Our starting design was an 88-residue minibinder set against a DUF1353 domain-containing protein from a marine sediment metagenome.

Target sequence: MSSFTSPLIVKVLGKHKFELFRSFTFHVDSRYSKELIRVPKGFITDFASVPKAFWSIIPPYGKYTKAAVLHDYLYKYHGFVSGNQTISYTRKEADQLFLKAMEVLGVGRIKRWIMYQAVRRFGAKAWNK

Starting design: MELKELIKEQKEIAKELGGKILTKKQAKKALKAEYGDDEDDEDFKKFLKSLDKTPMLAIRSKDGEIVLVLFFDINPKDLIFDLSKYLQ

The predicted pose of the binder on its target:
């Protein structure tokens, strides 16, 4: 079962610039994959790599924010480091993980589907930065 | 995360940063003063407004940085009850 293990803690460095004060981890536990994805301390995100629709939905209890940060991390590095290995993700795999992370955080089915479709359709520019 | 663990974690973070716990009102005011402009960015305004409904704690470090601790499984009513002891 996929899960998050810790709260999201960020330093505010600017109006669109946030730095992780502590790492957080997403546990990918599926039938075909058991991975730990750690977003490290010091990772800088602007939340802008997540579509504006996400920004309008952010308010209730921060449900989307960890998934957005995880997605932004995968978009920046096209994968993640696990031990001494770098594990590559495609953009589609990162978007699918985003959908799963939102599900774990309790985002409603219609909302998470809409957000997933948004990143599928409009995410290529952010991915290719 | 249970409320007592939340309080313990925020105290540890404040101690590490050498900082002061802020209310949501204080945090929004500080962020607006530091980064807000009149003709700004609707996304920044939406972010500030989102803090009203987000279970979170804010800490101002001795270096002047604002740190946000964002929680996903805490009832806001529980935060209001316990936070009264940490307002400064």
């Amino acid at each position: 079962m996929s899960s998050f293990t810790s709260p999201l803690i960020v330093k505010v460095l600017g109006k669109h610039k946030f730095e992780l004060f502590r790492s957080f981890t997403f546990h990918v536990d599926s039938r075909y994959s058991k991975e730990l994805i750690r977003v490290p301390k010091g990772f800088i995100t602007d939340f802008a790599s997540v579509p504006k629709a996400f920004w309008s939905i952010i308010p209730p209890y921060g449900k989307y924010t960890k998934a957005a940060v995880l997605h932004d991390y995968l978009y920046k590095y096209h994968g993640f480091v696990s031990g001494n290995q770098t594990i590559s993700y495609t953009r589609k795999e990162a978007d699918q993980l985003f959908l799963k992370a939102m599900e774990v955080l309790g985002v409603g089915r219609i909302k998470r589907w809409i957000m997933y479709q948004a990143v599928r359709r409009f995410g290529a520019k952010a991915w290719n930065k | 995360m249970e409320l007592k663990e939340l309080i313990k974690e925020q105290k540890e973070i404040a101690k590490e940063l050498g900082g002061k716990i802020l209310t949501k009102k204080q945090a929004k005011k500080a962020l607006k003063a530091e980064y807000g402009d009149d003709e700004d960015d609707e996304d920044f305004k939406k972010f500030l407004k989102s803090l009203d409904k987000t279970p979170m704690l804010a800490i101002r470090s001795k270096d002047g940085e604002i740190v946000l601790v964002l929680f996903f499984d805490i009832n806001p009513k529980d935060l209001i009850f316990d936070l009264s002891k940490y307002l400064q």

The binder laid its second strand alongside a target strand, with Ile66, Leu68 and Leu70 making backbone hydrogen bonds to the target's Val12, Val10 and Leu8. Helix 1 covered the target's Phe21, helix 2 reached the stretch from Val12 to Lys15, and helix 3 met Lys15, His16 and Phe18. All the structures and changes in binding here were computed, and none was checked by experiment. Each step mutated the best design so far, which we'll call the parent sequence.

## Step 1: Glutamines in strand 2

E65Q/I66Q scored far below the parent sequence. The binder's Glu65 had formed a salt bridge with target Lys11, and its Ile66 had paired with target Val12. The variant could not be placed reliably, so we can only suspect that replacing isoleucine, a good strand former, unsettled the pairing.

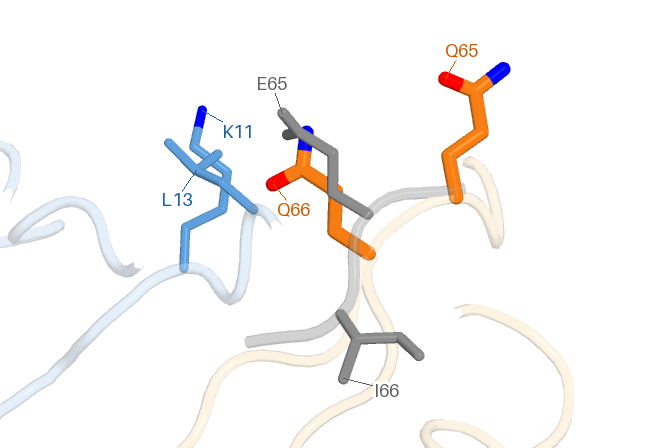
E65Q/I66Q near target Lys11 and Leu13, with old side chains gray, new ones orange and target residues blue. Here and below, any dashes link polar atoms that lie close in one sampled model; the discussion ignores those that don't recur across predictions.

## Step 2: The face of helix 1

I13L/L17G ranked worse. Both original side chains had rested on target Phe21. Now the binder sat differently, with Leu13 against the target's His16, Pro60 and Tyr61, and Gly17 just grazing its Pro59. Thinning the hydrophobic face of the helix may have loosened its hold on the original site.

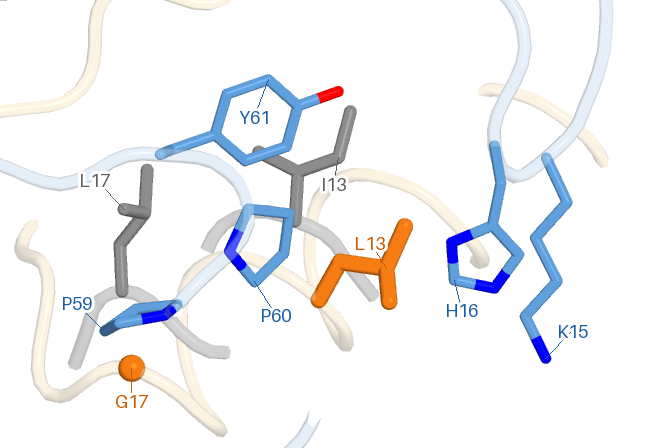
I13L/L17G near target His16, Pro59, Pro60 and Tyr61, with the old binder laid onto the new pose.

## Step 3: Positions 16 and 68

E16Y/L68S was predicted to be very damaging. It removed the binder's salt bridge from Glu16 to target Arg22, along with the leucine that had packed on target Val12. Serine is too small to offer that nonpolar cover, but with no dependable pose we could not apportion the blame.

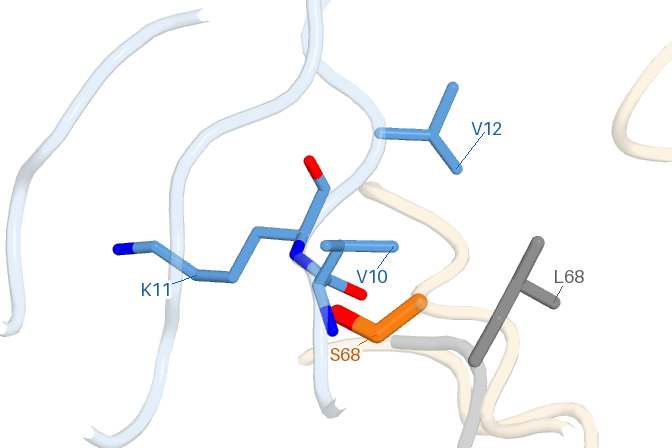
L68S near target Val10, Lys11 and Val12, with the variant laid onto the earlier pose.

## Step 4: A proline in the strand

Q10F/T54I/P55A/V69P was predicted to diminish binding. The binder's Val69 had packed on target Ile9, whereas proline only brushed Leu8 and Ile9. Proline lacks a backbone NH and fits poorly within a strand, making it a plausible culprit. The other new side chains made little or no contact.

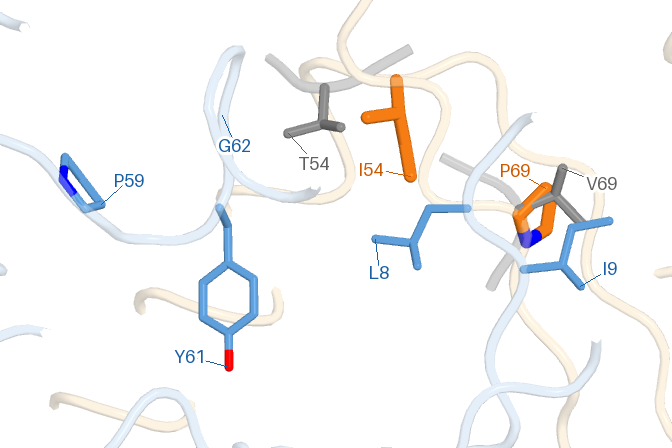
V69P and T54I near target Leu8, Ile9, Tyr61 and Gly62.

## Step 5: A charge reversal

With E9W/E16R/D40Q/S50N, predicted binding was sharply reduced, and no trustworthy pose emerged. Binder positions 9, 40 and 50 had contributed little to the interface. E16R, however, put a positive charge where glutamate had paired with target Arg22, so repulsion may have played a part.

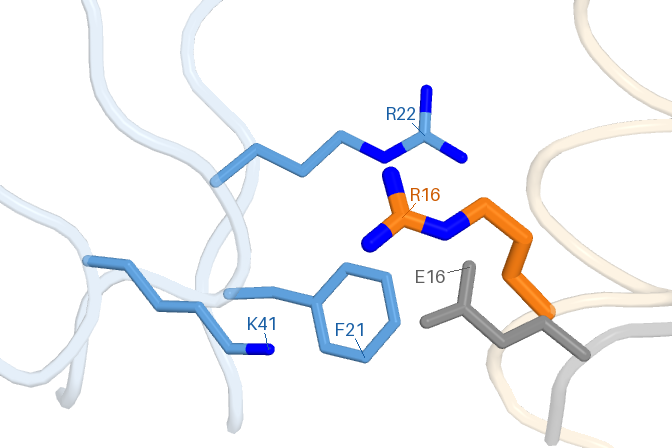
E16R near target Phe21 and Arg22, with the variant laid onto the earlier pose.

## Step 6: Helices 2 and 3

L31A/F47K scored below the parent sequence. Shortening the binder's Leu31 cost it the contact with target Val12. At binder position 47, phenylalanine had packed on target Phe18, while lysine instead hydrogen-bonded to His16 and lay against Pro60 and Tyr61. The new polar contact apparently did not repay the lost hydrophobic packing.

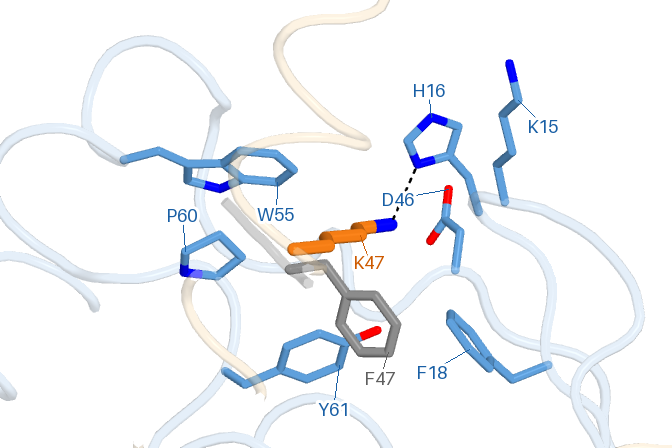
F47K near target His16, Phe18, Pro60 and Tyr61.

## Step 7: Both ends of strand 2

E65T/F71L ranked better and became the parent sequence. The binder's Thr65 still packed on target Lys11, though the salt bridge was gone, and Leu71 touched target Pro7 more lightly than phenylalanine had. Elsewhere, binder Leu70 gained contact with the target's own Phe47. Threonine's liking for strands may have helped, but the contacts offered no clear explanation.

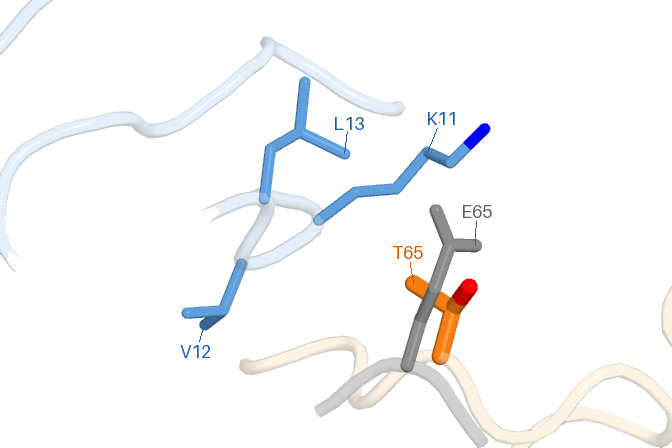
E65T near target Lys11, Val12 and Leu13.

## Step 8: Around position 70

V69S/L70F/L71Y/N75D was predicted to boost binding, and we carried all four mutations forward. In the binder, Ser69 kept valine's contact with target Ile9 but not with Pro7, which the larger Tyr71 now covered. Phe70 preserved the backbone bond and packing with target Leu8, while losing target Phe47. Binder Phe72 gained contact with target Lys66, and position 75 stayed clear of the interface. The aromatic rings may have fitted this end of the site more snugly.

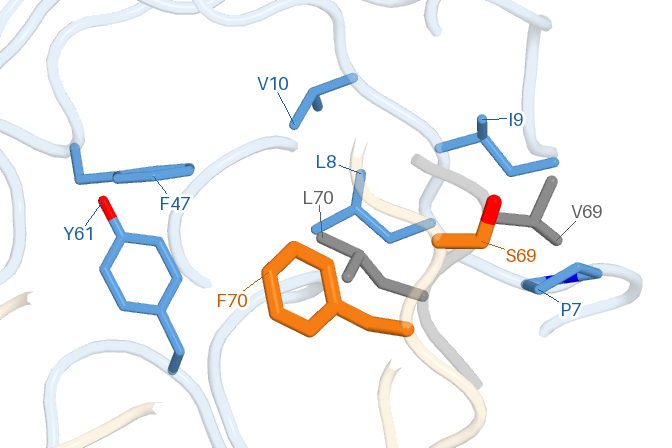
L70F and V69S near target Pro7, Leu8, Ile9 and Phe47.

## Step 9: An arginine in the loop

E9G/I13M/D41N/F72R ranked far worse. In this parent sequence, the binder's Glu9 and Asp41 had formed salt bridges with target Arg22 and Lys15, and both were lost. Binder Met13 still reached target Phe21. Unlike the phenylalanine that had packed on target Gly62 and Lys66, Arg72 hydrogen-bonded to the backbone of target Phe4 and brought its positive charge close to Lys66. Together, these changes probably suited the basic surface poorly.

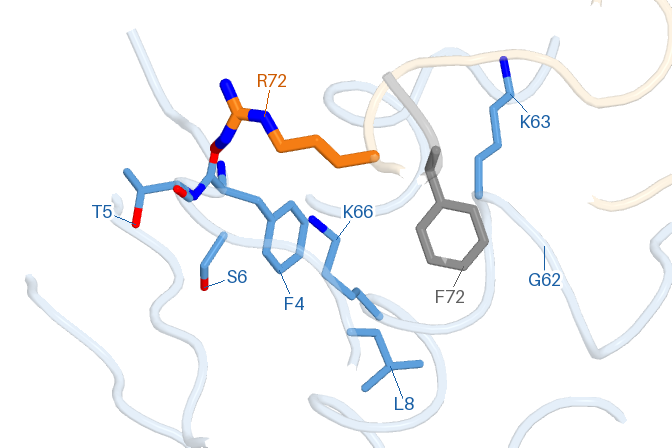
F72R near target Phe4, Gly62, Lys63 and Lys66.

## Step 10: A tryptophan in helix 3

Predicted binding was improved by D37Y/F47W/T54I/I80E, which gave us a new parent sequence. The binder's Trp47 packed on target Phe18 and Tyr61, as phenylalanine had, and its broader ring may have covered them better. Binder position 54 moved its contact from target Tyr61 to Gly62, Tyr37 skimmed target Lys15, and Glu80 made no lasting contact. T54I had also appeared in the lower-ranked step 4, so its own value remained uncertain.

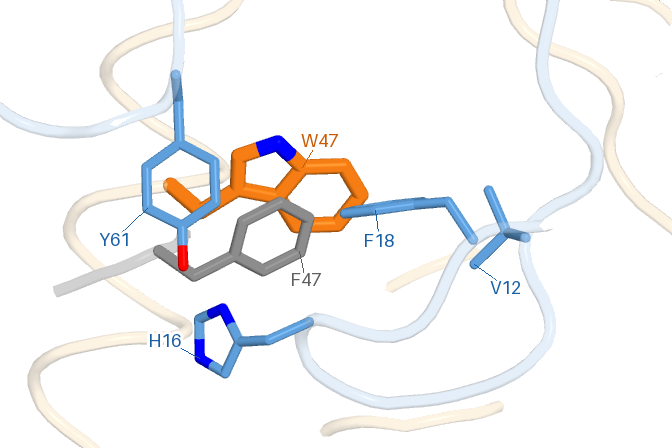
F47W near target Val12, His16, Phe18 and Tyr61.

## Step 11: Helix 3 and the strand

F44W/K46S/S69D/F70A scored well below the parent sequence, by a wide margin. The binder's Trp44 added target His16 to the existing Lys15 contact, while Ser46 lost a faint touch on target Ser56. Binder Ala70 kept the backbone bond to target Leu8 but packed on Tyr61 instead, and Asp69 placed a charge against the nonpolar target Ile9. Poorer hydrophobic packing along the strand was a likely cost.

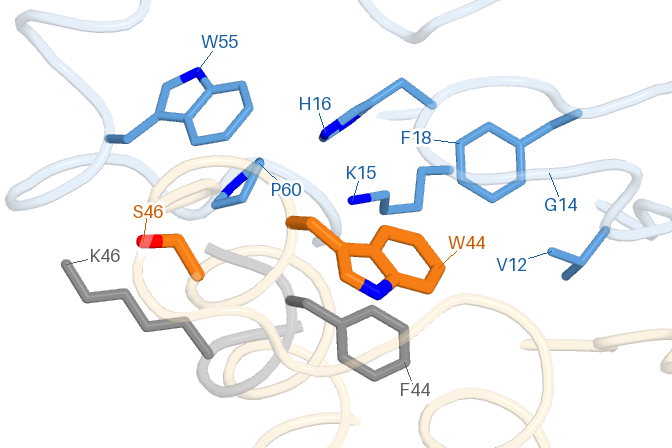
F44W and K46S near target Lys15, His16, Phe18 and Trp55.

## Step 12: Changes across the helices

E16P/Y35H/D43G/D73N was predicted to diminish binding greatly. Proline removed the binder's salt bridge to target Arg22. The binder's Tyr35 had hydrogen-bonded to the backbone of target Val12, and the shorter histidine lost both that bond and the contact with Leu13. Binder positions 43 and 73 had been marginal contacts, though glycine, like proline, can destabilize a helix.

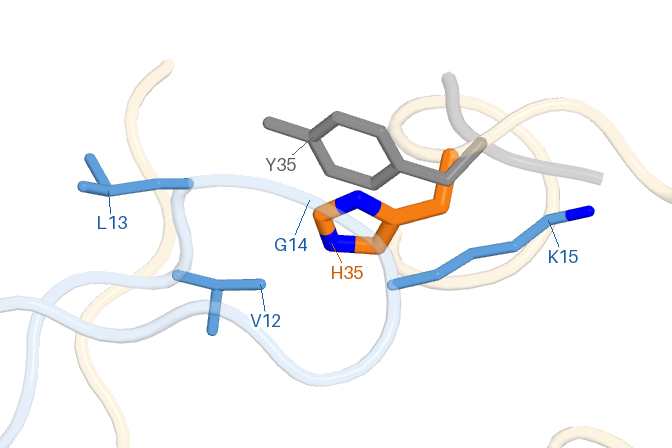
Y35H near target Val12, Leu13, Gly14 and Lys15.

## Step 13: Exchanging aromatic residues

Y35F/M56V/I66F/Y71L ranked worse. Lacking a hydroxyl, the binder's Phe35 packed along target Val12 to Lys15 without the hydrogen bond. Binder Phe66 kept the pairing with target Val12, Leu71 lost target Pro7, and position 56 made no contact either way. Binder residues 31, 67 and 69 also lost packing on the target strand, suggesting a looser fit.

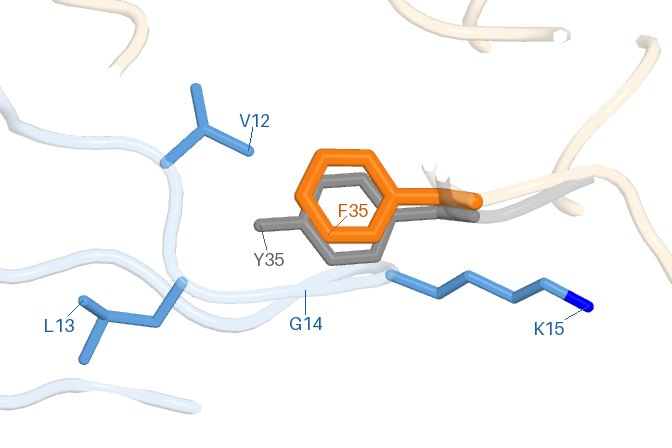
Y35F near target Val12, Leu13, Gly14 and Lys15.

## Step 14: Larger hydrophobic side chains

I13F/D43W/S69V/D73I was predicted to be highly damaging. Yet the binder's Phe13 and Val69 added contacts with target Ile9 and Pro7, respectively. Its Trp43 spread over the target's His16, Phe18, Phe47, Trp55 and Pro60, where aspartate had hardly reached. Binder Ile73 lost a slight touch on target Ser6, and binder residues 54 and 67 lost their packing, but the contacts did not account for so large a drop.

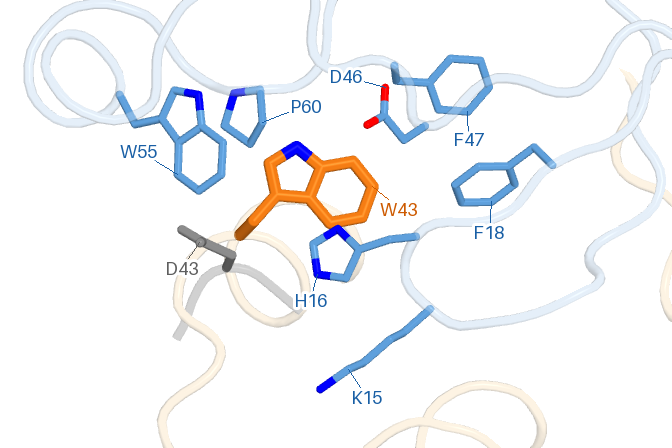
D43W near target His16, Phe18, Phe47, Trp55 and Pro60.

## Step 15: Positions 35 and 69

Y35F/S69I scored below the parent sequence. The binder's Phe35 again gained target Lys15 while giving up the hydrogen bond to Val12, and Ile69 reached target Pro7 as well as Ile9. Every replacement of Tyr35 lost that bond and ranked lower, which suggests the hydroxyl mattered, although it was never tested alone.

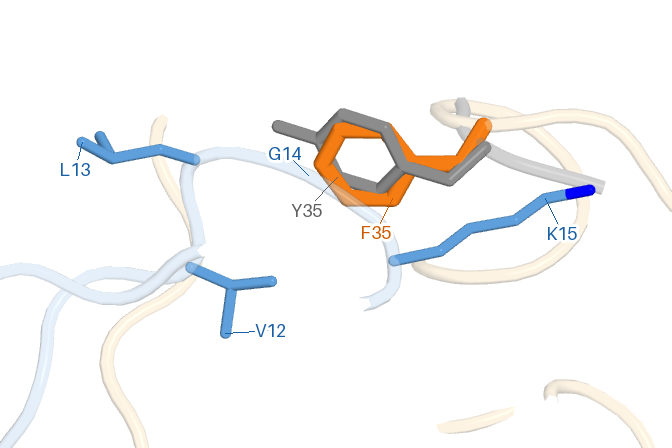
Y35F beside the target stretch from Val12 to Lys15.

## Step 16: Glycine and proline

For I13G/D38N/F44R/I66P, predicted binding was severely reduced, and the pose was left unresolved. The mutations removed binder side chains that had packed on target Phe21, Lys15 and Val12, while position 38 had been peripheral. Arg44 may have repelled target Lys15, and Pro66 could not donate a backbone hydrogen bond for strand pairing.

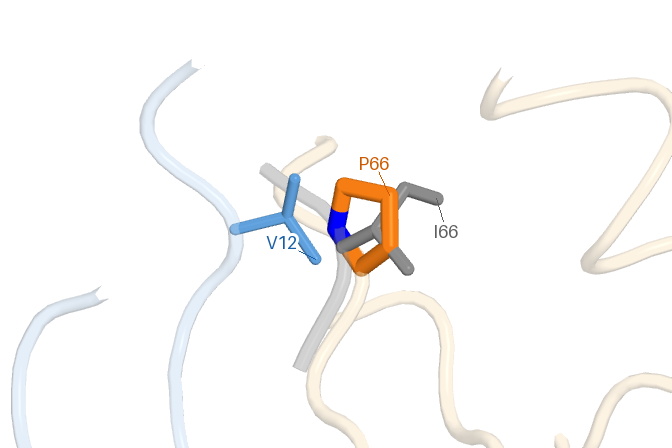
I66P near target Val12.

## What the predictions favor

The best design came from step 10 and combined the mutations of steps 7, 8 and 10. It ranked far better than the start, with a confidently predicted interface.

Final design: MELKELIKEQKEIAKELGGKILTKKQAKKALKAEYGYDEDDEDFKKWLKSLDKIPMLAIRSKDGTIVLSFYFDIDPKDLEFDLSKYLQ

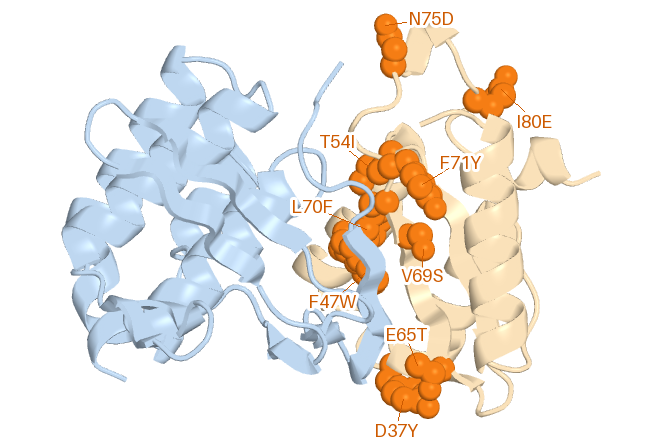
The final complex, with the target pale blue, the binder pale orange and side chains that differ from the start as orange spheres.

Since mutations always came in groups, the lessons for single positions are inferences. The predictions favor an intact binder strand at positions 66, 68 and 70, paired with target Val12, Val10 and Leu8 and carrying hydrophobic side chains. Small polar residues suited binder positions 65 and 69, and aromatic rings at 70 to 72 covered the target's Pro7, Leu8 and loop around Gly62.

Around that strand, they favor binder Ile13 and Leu17 on target Phe21, Leu31 on Val12, Phe44 on Lys15, and Trp47 on Phe18 and Tyr61. They also favor tyrosine at binder position 35 for its bond to the target backbone, and acidic residues at 16 and 41 facing target Arg22 and Lys15. They argue against proline in the strand, proline or glycine in the helices, positive charges opposite the target's basic residues, and bulk added simply to make more contact.